Client: Which surface of the target does this nanobody cover? The target is a Sel1 repeat protein from Pasteurellaceae.

Target: MNWGIVYPQDYKKAKYYYELSANQGDSDAQLNLGTLYYNGKGVHQDSQKAKYYYELSANQGDSNALLYLADLYIFGKGVTRNQEKAEYYLRLSANQGNTKAIELLDILNKYPNK

Starting nanobody: DVQLVESGGGLVQPGGSLRLSCAASGDTFLINPMGWYRQAPGKQRELVATITVSGSTNYADSVKGRFTISRDNAKNTVYLQMNSLRPEDTAVYYCNAEVLYARGPSENYWGQGTLVTVSS

In silico complex, binder last:
């Protein structure tokens, strides 16, 4: 079995193993741990903790972490909404070929600034 | 989430005109297509018109040349100008918006509808 398979209702066990791997610098584990906090799975929902782990993963070049950071700034989740920061992170993710980031950046650019 | 509020429906004589408006509120930063659908009594809901954030439009054949969809991205508002109205245009008109997300599939949101009655 791989770490991505979660049997029903075992998010606390997933959190435990993601924390071990994330503490060793595993960027996929950092991304997944951030997503558990974002959704409140196995932990109380906490967008600021989600941001923290997304930043650790993004600093290692993970394009999905960059995309998820942009989402926090687009909608003001755990941070003050900031379109300039969101576009910055979307451009970094899009430059790595992330197709969702490319799509969102194109749509976001069609809105008036702010 | 996104809330859609339609306005502009009413009673009008054949050959008349109405302008529908629909304003989106909430998490409105990643709405791409907006559109209008209608449902006459006893019939299925049908597409009337759609418009993208870039301004590309699509119309049902039954309304081409009579209806014009437009969009104000700054106001997150879509409009439907309905000219040369006919009794068969009588329906509840629903606003639709598709919202894109960083994670997971897009979601479609619907308004509560506004009644348009075309009758003598």
């Amino acid at each position: 079995m791989n770490w991505g398979i979660v049997y029903p209702q075992d998010y606390k066990k997933a959190k435990y193993y993601y924390e071990l791997s994330a503490n060793q610098g595993d960027s996929d584990a950092q991304l997944n741990l951030g997503t558990l906090y974002y959704n409140g799975k196995g932990v109380h929902q906490d967008s600021q903790k989600a941001k923290y782990y997304y930043e650790l993963s993004a600093n290692q070049g993970d394009s999905n972490a960059l995309l998820y950071l942009a989402d926090l700034y687009i909608f003001g989740k755990g941070v003050t909404r900031n379109q300039e920061k969101a576009e910055y992170y979307l451009r970094l993710s899009a430059n790595q070929g992330n197709t969702k980031a490319i799509e969102l950046l194109d749509i976001l650019n069609k809105y008036p600034n702010k | 989430d996104v809330q859609l509020v339609e306005s502009g429906g009413g009673l009008v004589q054949p050959g008349g005109s109405l302008r529908l408006s629909c304003a989106a509120s909430g998490d409105t930063f990643l709405i791409n297509p907006m559109g209008w659908y209608r449902q006459a009594p006893g019939k299925q809901r049908e597409l009337v018109a759609t418009i993208t954030v870039s301004g590309s439009t699509n119309y049902a054949d039954s309304v081409k040349g009579r209806f014009t969809i437009s969009r104000d991205n700054a106001k997150n508002t879509v409009y439907l100008q309905m000219n040369s109205l006919r009794p068969e245009d009588t329906a509840v008109y629903y606003c639709n918006a598709e919202v894109l997300y960083a994670r997971g599939p897009s979601e479609n949101y619907w308004g509560q509808g506004t009644l348009v009655t075309v009758s003598s």

Consultant: It covers a largely helical face and the tail beyond it. The nanobody's CDR1 lies over the target's Ile74, Phe75 and Leu108, while CDR3 runs from the target's Ile107 toward Asp71 and a group of tyrosines. CDR2 and the framework meet the target's Lys110 and Tyr111. Numbering is sequential along each chain, not an antibody scheme. All structures and binding outcomes here are computed, not measured.

Client: The first round pairs D27G with R103K. What happens?

Consultant: Predicted binding is sharply reduced, and no reliable pose emerges. In the starting binder, Asp27 in CDR1 rests on the target's Phe75. Arg103 in CDR3 lies against the target's Tyr38 and Tyr68, hydrogen-bonds to Tyr54 and forms a salt bridge with Asp71. Glycine has no side chain and lysine lacks arginine's flat tip, so either swap could be responsible.

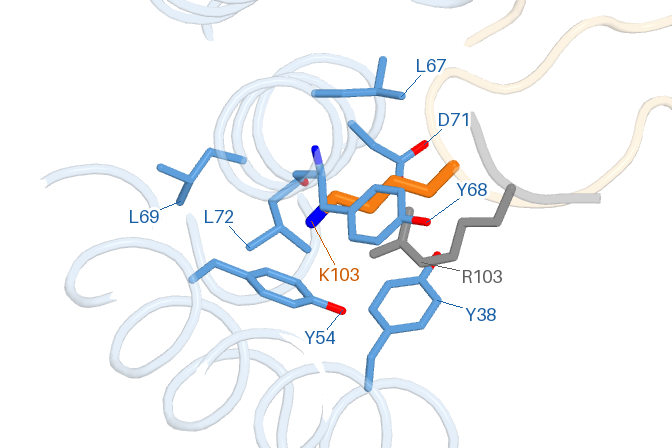
R103K laid onto the earlier pose near the target's Tyr38, Tyr54, Tyr68 and Asp71, with the old side chain gray, the new one orange and target residues blue. Dashes in these pictures mark polar contacts in a single prediction; the description keeps to bonds found in a majority of the models.

Client: What about F29S?

Consultant: It greatly reduces predicted binding, leaving the pose uncertain. The binder's Phe29, in CDR1, sits against the target's Ile74 and Arg81, and serine is probably too short to cover that patch.

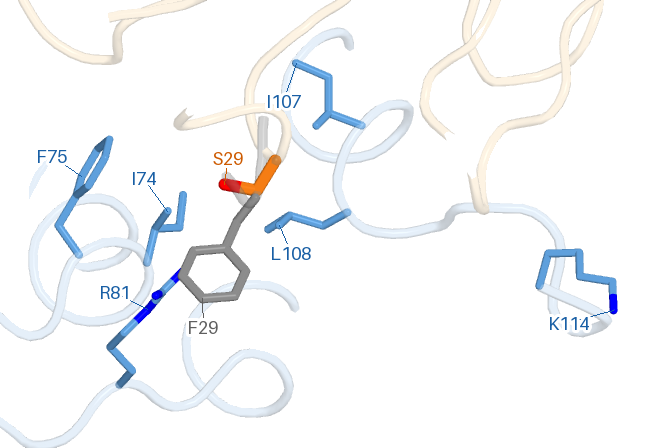
F29S beside the target's Ile74, Phe75 and Arg81.

Client: And D27H with Y101E?

Consultant: Predicted binding is again much reduced, with no dependable pose. The pair alters the side chain resting on the target's Phe75 and puts a charge at CDR3's Tyr101, which only grazes the target's Lys100 and Leu104. This round cannot separate the two effects.

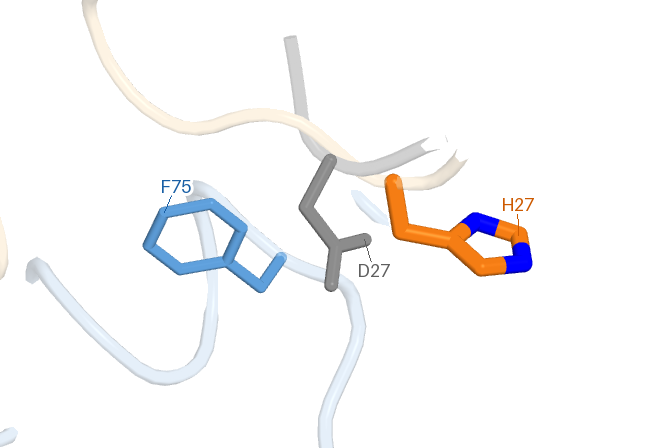
D27H laid onto the earlier pose by the target's Phe75.

Client: How do F29Y and V53I fare together?

Consultant: Predicted binding is heavily reduced, and the binder finds no clear placement. Tyrosine adds a hydroxyl to the ring near the target's Ile74 and Arg81. Isoleucine enlarges CDR2's Val53, which lies against the target's Lys110 and Tyr111. Crowding at either site is possible, but unproven.

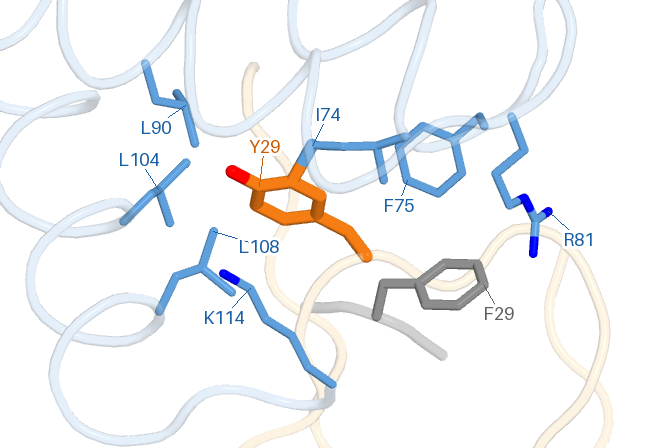
F29Y near the target's Ile74, Phe75 and Arg81.

Client: What does I31M do?

Consultant: It leaves predicted binding far reduced and the pose unresolved. CDR1's Ile31 hydrogen-bonds to the target's Tyr111 through its backbone, which methionine also has, so the contacts don't explain this. Perhaps the branched side chain helps shape the loop.

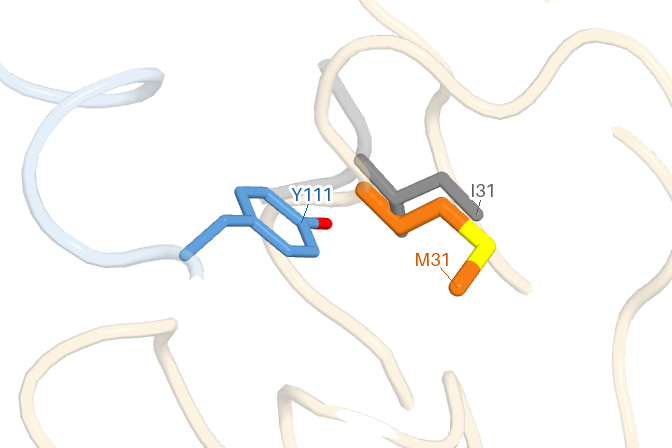
I31M laid onto the earlier pose by the target's Tyr111.

Client: Suppose F29Q comes with R103F?

Consultant: Predicted binding is essentially unchanged. The binder's Gln29 keeps the target's Ile74 but loses Arg81. Its Phe103 gives up the salt bridge and hydrogen bond, yet nestles against the target's Tyr38, Tyr54, Tyr68 and Asp71, and binder Tyr101 now reaches target Phe75. The salt bridge looks dispensable, though one swap may offset the other. The starting sequence remains the best design so far.

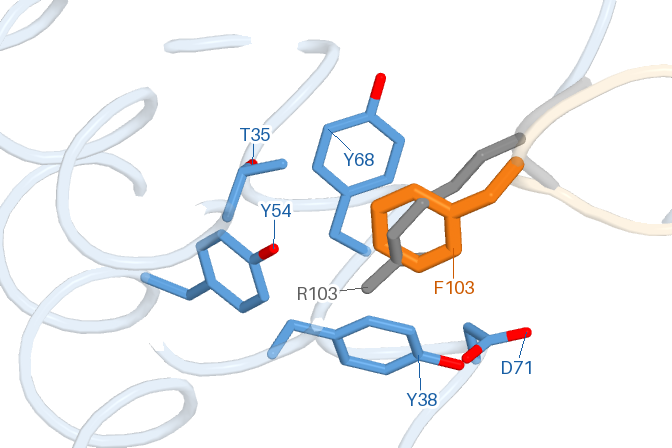
R103F among the target's Tyr38, Tyr54, Tyr68 and Asp71.

Client: And Y101E by itself?

Consultant: Predicted binding is strongly reduced, with no trustworthy pose, so this swap alone could account for the earlier result with D27H. The binder's light touch on the target's Lys100 and Leu104 hardly explains it. The ring may support CDR3, or a charge may be unwelcome there.

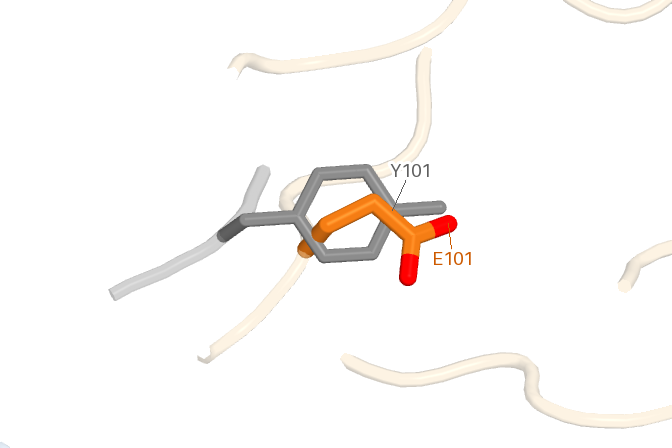
Y101E laid onto the earlier pose, with no target residue close enough to draw.

Client: What comes of D27K plus F29L?

Consultant: A large reduction in predicted binding, without a settled pose. One swap reverses the charge beside the target's Phe75, and the other removes the ring from Ile74 and Arg81. Their shares cannot be told apart.

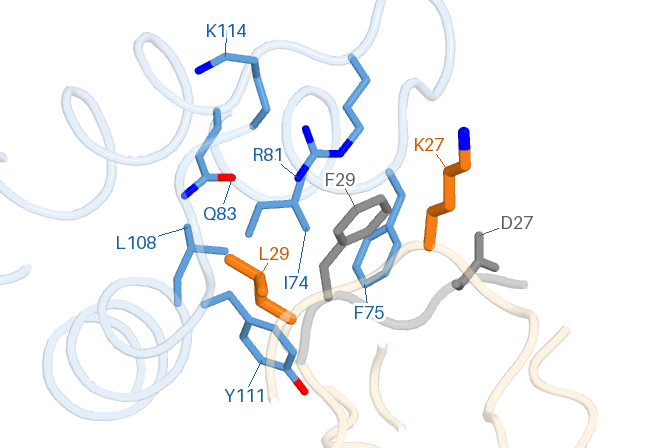
F29L and D27K laid onto the earlier pose near the target's Ile74, Phe75 and Arg81.

Client: How about A102D?

Consultant: Predicted binding is severely reduced, and no convincing complex forms. CDR3's Ala102 tucks against the target's Leu67 and Asp71. Aspartate would bring a negative charge beside both a hydrophobic residue and another acid, a likely mismatch.

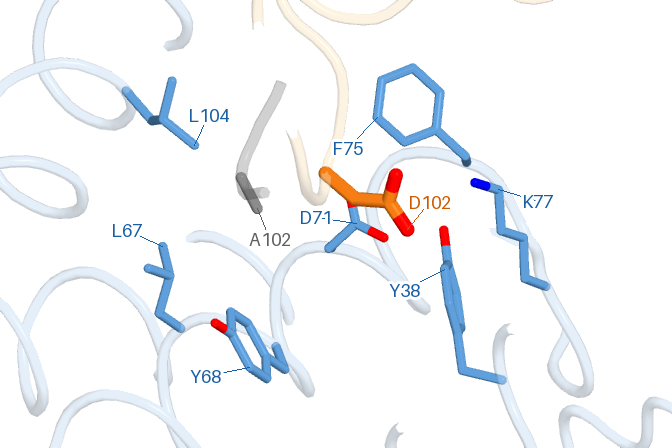
A102D laid onto the earlier pose by the target's Leu67 and Asp71.

Client: What if D27G is paired with V53I?

Consultant: Here too predicted binding is greatly reduced and the pose is in doubt. The binder loses its side chain at the target's Phe75 and adds bulk by Lys110 and Tyr111. Both swaps have appeared only in pairs, so neither can be singled out.

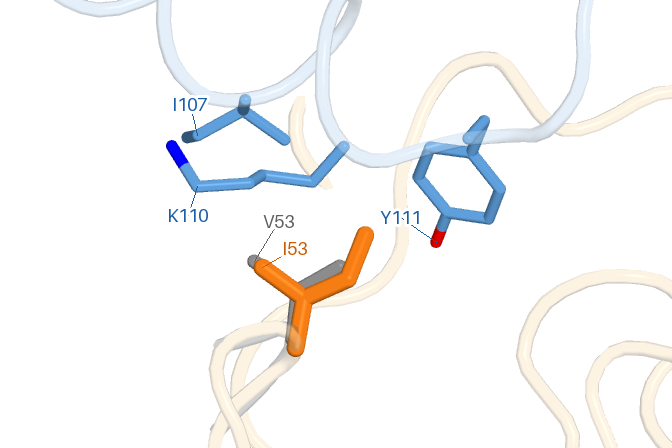
V53I laid onto the earlier pose near the target's Ile107, Lys110 and Tyr111.

Client: And Y101G?

Consultant: Predicted binding is reduced by a wide margin, with no firm pose. Glycine adds no charge, so losing the binder's tyrosine is what this shares with Y101E. Since it only brushes the target's Lys100 and Leu104, I infer a role in holding CDR3's shape.

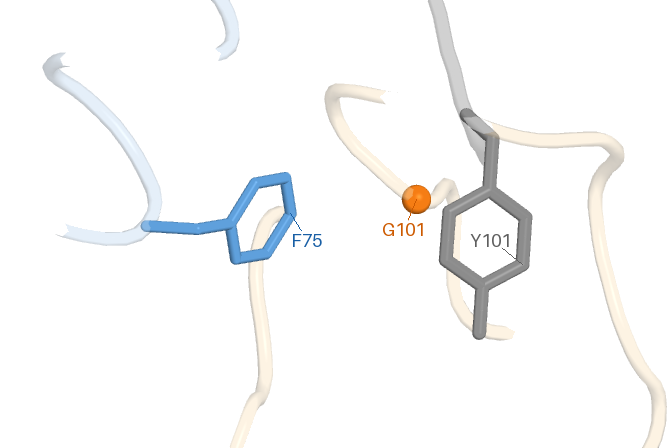
Y101G laid onto the earlier pose near the target's Phe75.

Client: What does R103I give?

Consultant: Improved predicted binding, making this the best design so far. The binder's Ile103 gives up arginine's salt bridge and its bond to the target's Tyr54, but fits against Tyr38, Tyr54, Tyr68 and Asp71. The backbone at binder positions 102 and 103 now hydrogen-bonds to target Asp71. Binder Tyr101 gains contact with target Phe75 and a backbone hydrogen bond to target Lys100. A compact hydrophobic side chain seems to suit the tyrosines and let the loop settle closer.

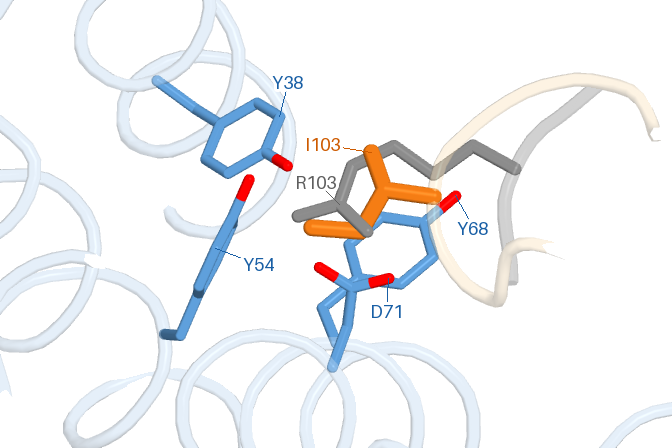
R103I among the target's Tyr38, Tyr54, Tyr68 and Asp71.

Client: On that design, what about D27S with I103R?

Consultant: Predicted binding is steeply reduced, and the pose becomes unreliable. Restoring arginine undoes isoleucine's fit among the target's tyrosines. The starting design did hold a pose with arginine, however, so serine in place of the Asp27 resting on target Phe75 probably contributes too.

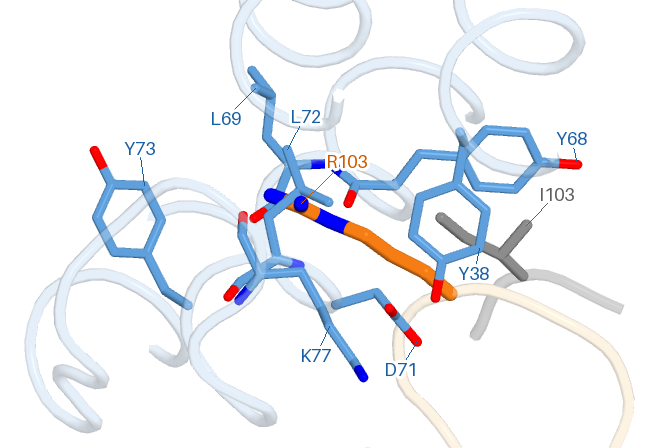
I103R laid onto the earlier pose near the target's Tyr38, Tyr68 and Asp71.

Client: How does P33K with L100V turn out?

Consultant: Predicted binding is improved, and both swaps join R103I in the best design so far. In the preceding best, CDR3's Leu100 touches only the target's Ile107, whereas Val100 meets the target's Lys100, Glu103, Leu104 and Ile107. Binder Thr28 regains a backbone hydrogen bond to target Tyr111. In exchange, the binder's Phe29, Leu30 and Ala102 lose their links to the target's Arg81, Ile74 and, for the hydrogen bond, Asp71, respectively.

Valine may sit more snugly on this helix. CDR1 position 33 makes no lasting target contact either way, but replacing proline could reshape the loop, so the credit stays with the pair.

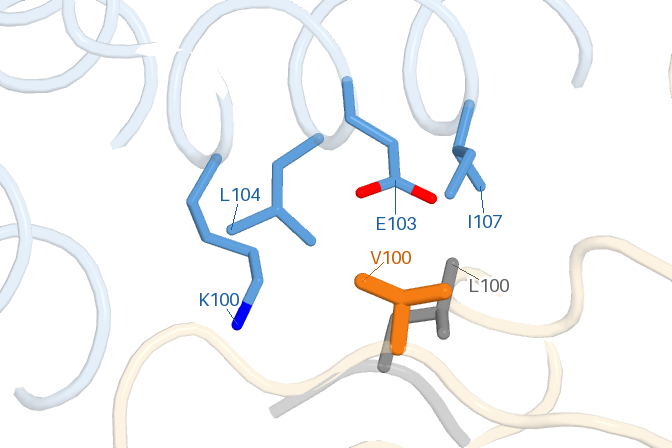
L100V against the target's Lys100, Glu103, Leu104 and Ile107.

Client: What about F29W with V100I?

Consultant: Predicted binding is about unchanged, so neither is kept. The binder's Phe29 touches the target's Ile74 and Leu108, while Trp29 spans Ile74, Phe75 and Arg81. Binder Ile100 keeps valine's partners. Binder Leu30 gains the target's Ile74 and Leu104, but Thr28 loses its bond to target Tyr111. The gains and losses may simply cancel.

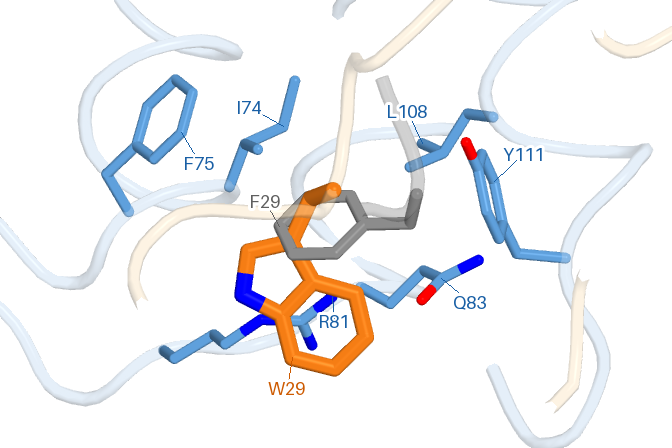
F29W near the target's Ile74, Phe75 and Arg81.

Client: And V100Y?

Consultant: Predicted binding is reduced, so valine stays. The binder's Tyr100 holds the target's Leu104 and Ile107 but loses Lys100 and Glu103. Binder Phe29 and Leu30 pick up contacts, while Thr28 again loses its bond to target Tyr111. The ring is probably too bulky to sit as valine does.

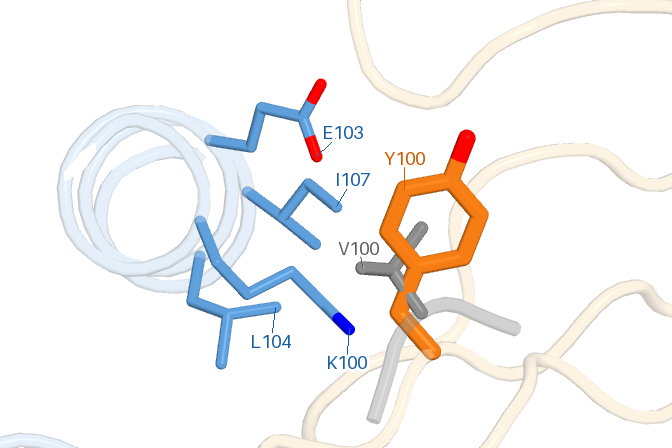
V100Y by the target's Lys100, Glu103, Leu104 and Ile107.

Client: Which design is best overall?

Consultant: The one carrying P33K, L100V and R103I. Its predicted binding is greatly improved over the start, though the modelled interface is only moderately certain.

Final nanobody: DVQLVESGGGLVQPGGSLRLSCAASGDTFLINKMGWYRQAPGKQRELVATITVSGSTNYADSVKGRFTISRDNAKNTVYLQMNSLRPEDTAVYYCNAEVVYAIGPSENYWGQGTLVTVSS

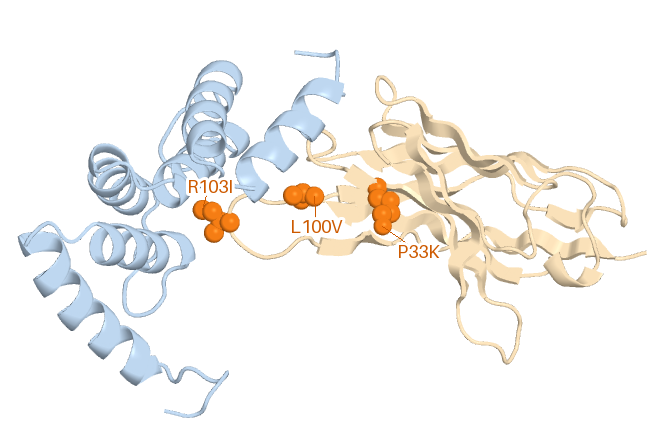
The whole final complex, target pale blue and binder pale orange, with side chains that differ from the start as orange spheres.

Client: So what does this target want from a binder?

Consultant: In CDR3, the predictions favor a small branched hydrophobic residue at 100, against the target's Leu104 and Ile107, and tyrosine at 101. They favor alanine at 102, by the target's Leu67 and Asp71, and isoleucine at 103, against its Tyr38 and Tyr68.

In CDR1, they favor keeping Phe29 and Leu30 over the target's Ile74, Phe75 and Leu108, although glutamine and tryptophan at 29 are tolerated in pairs. The binder's Thr28, Ile31, Val53, Arg71 and Asn73 hold the tail around the target's Tyr111. Keeping binder Asp27 and Val53 is prudent, though neither is swapped alone.

The predictions argue against serine at binder position 29, methionine at 31, tyrosine at 100, glycine or glutamate at 101, and aspartate at 102.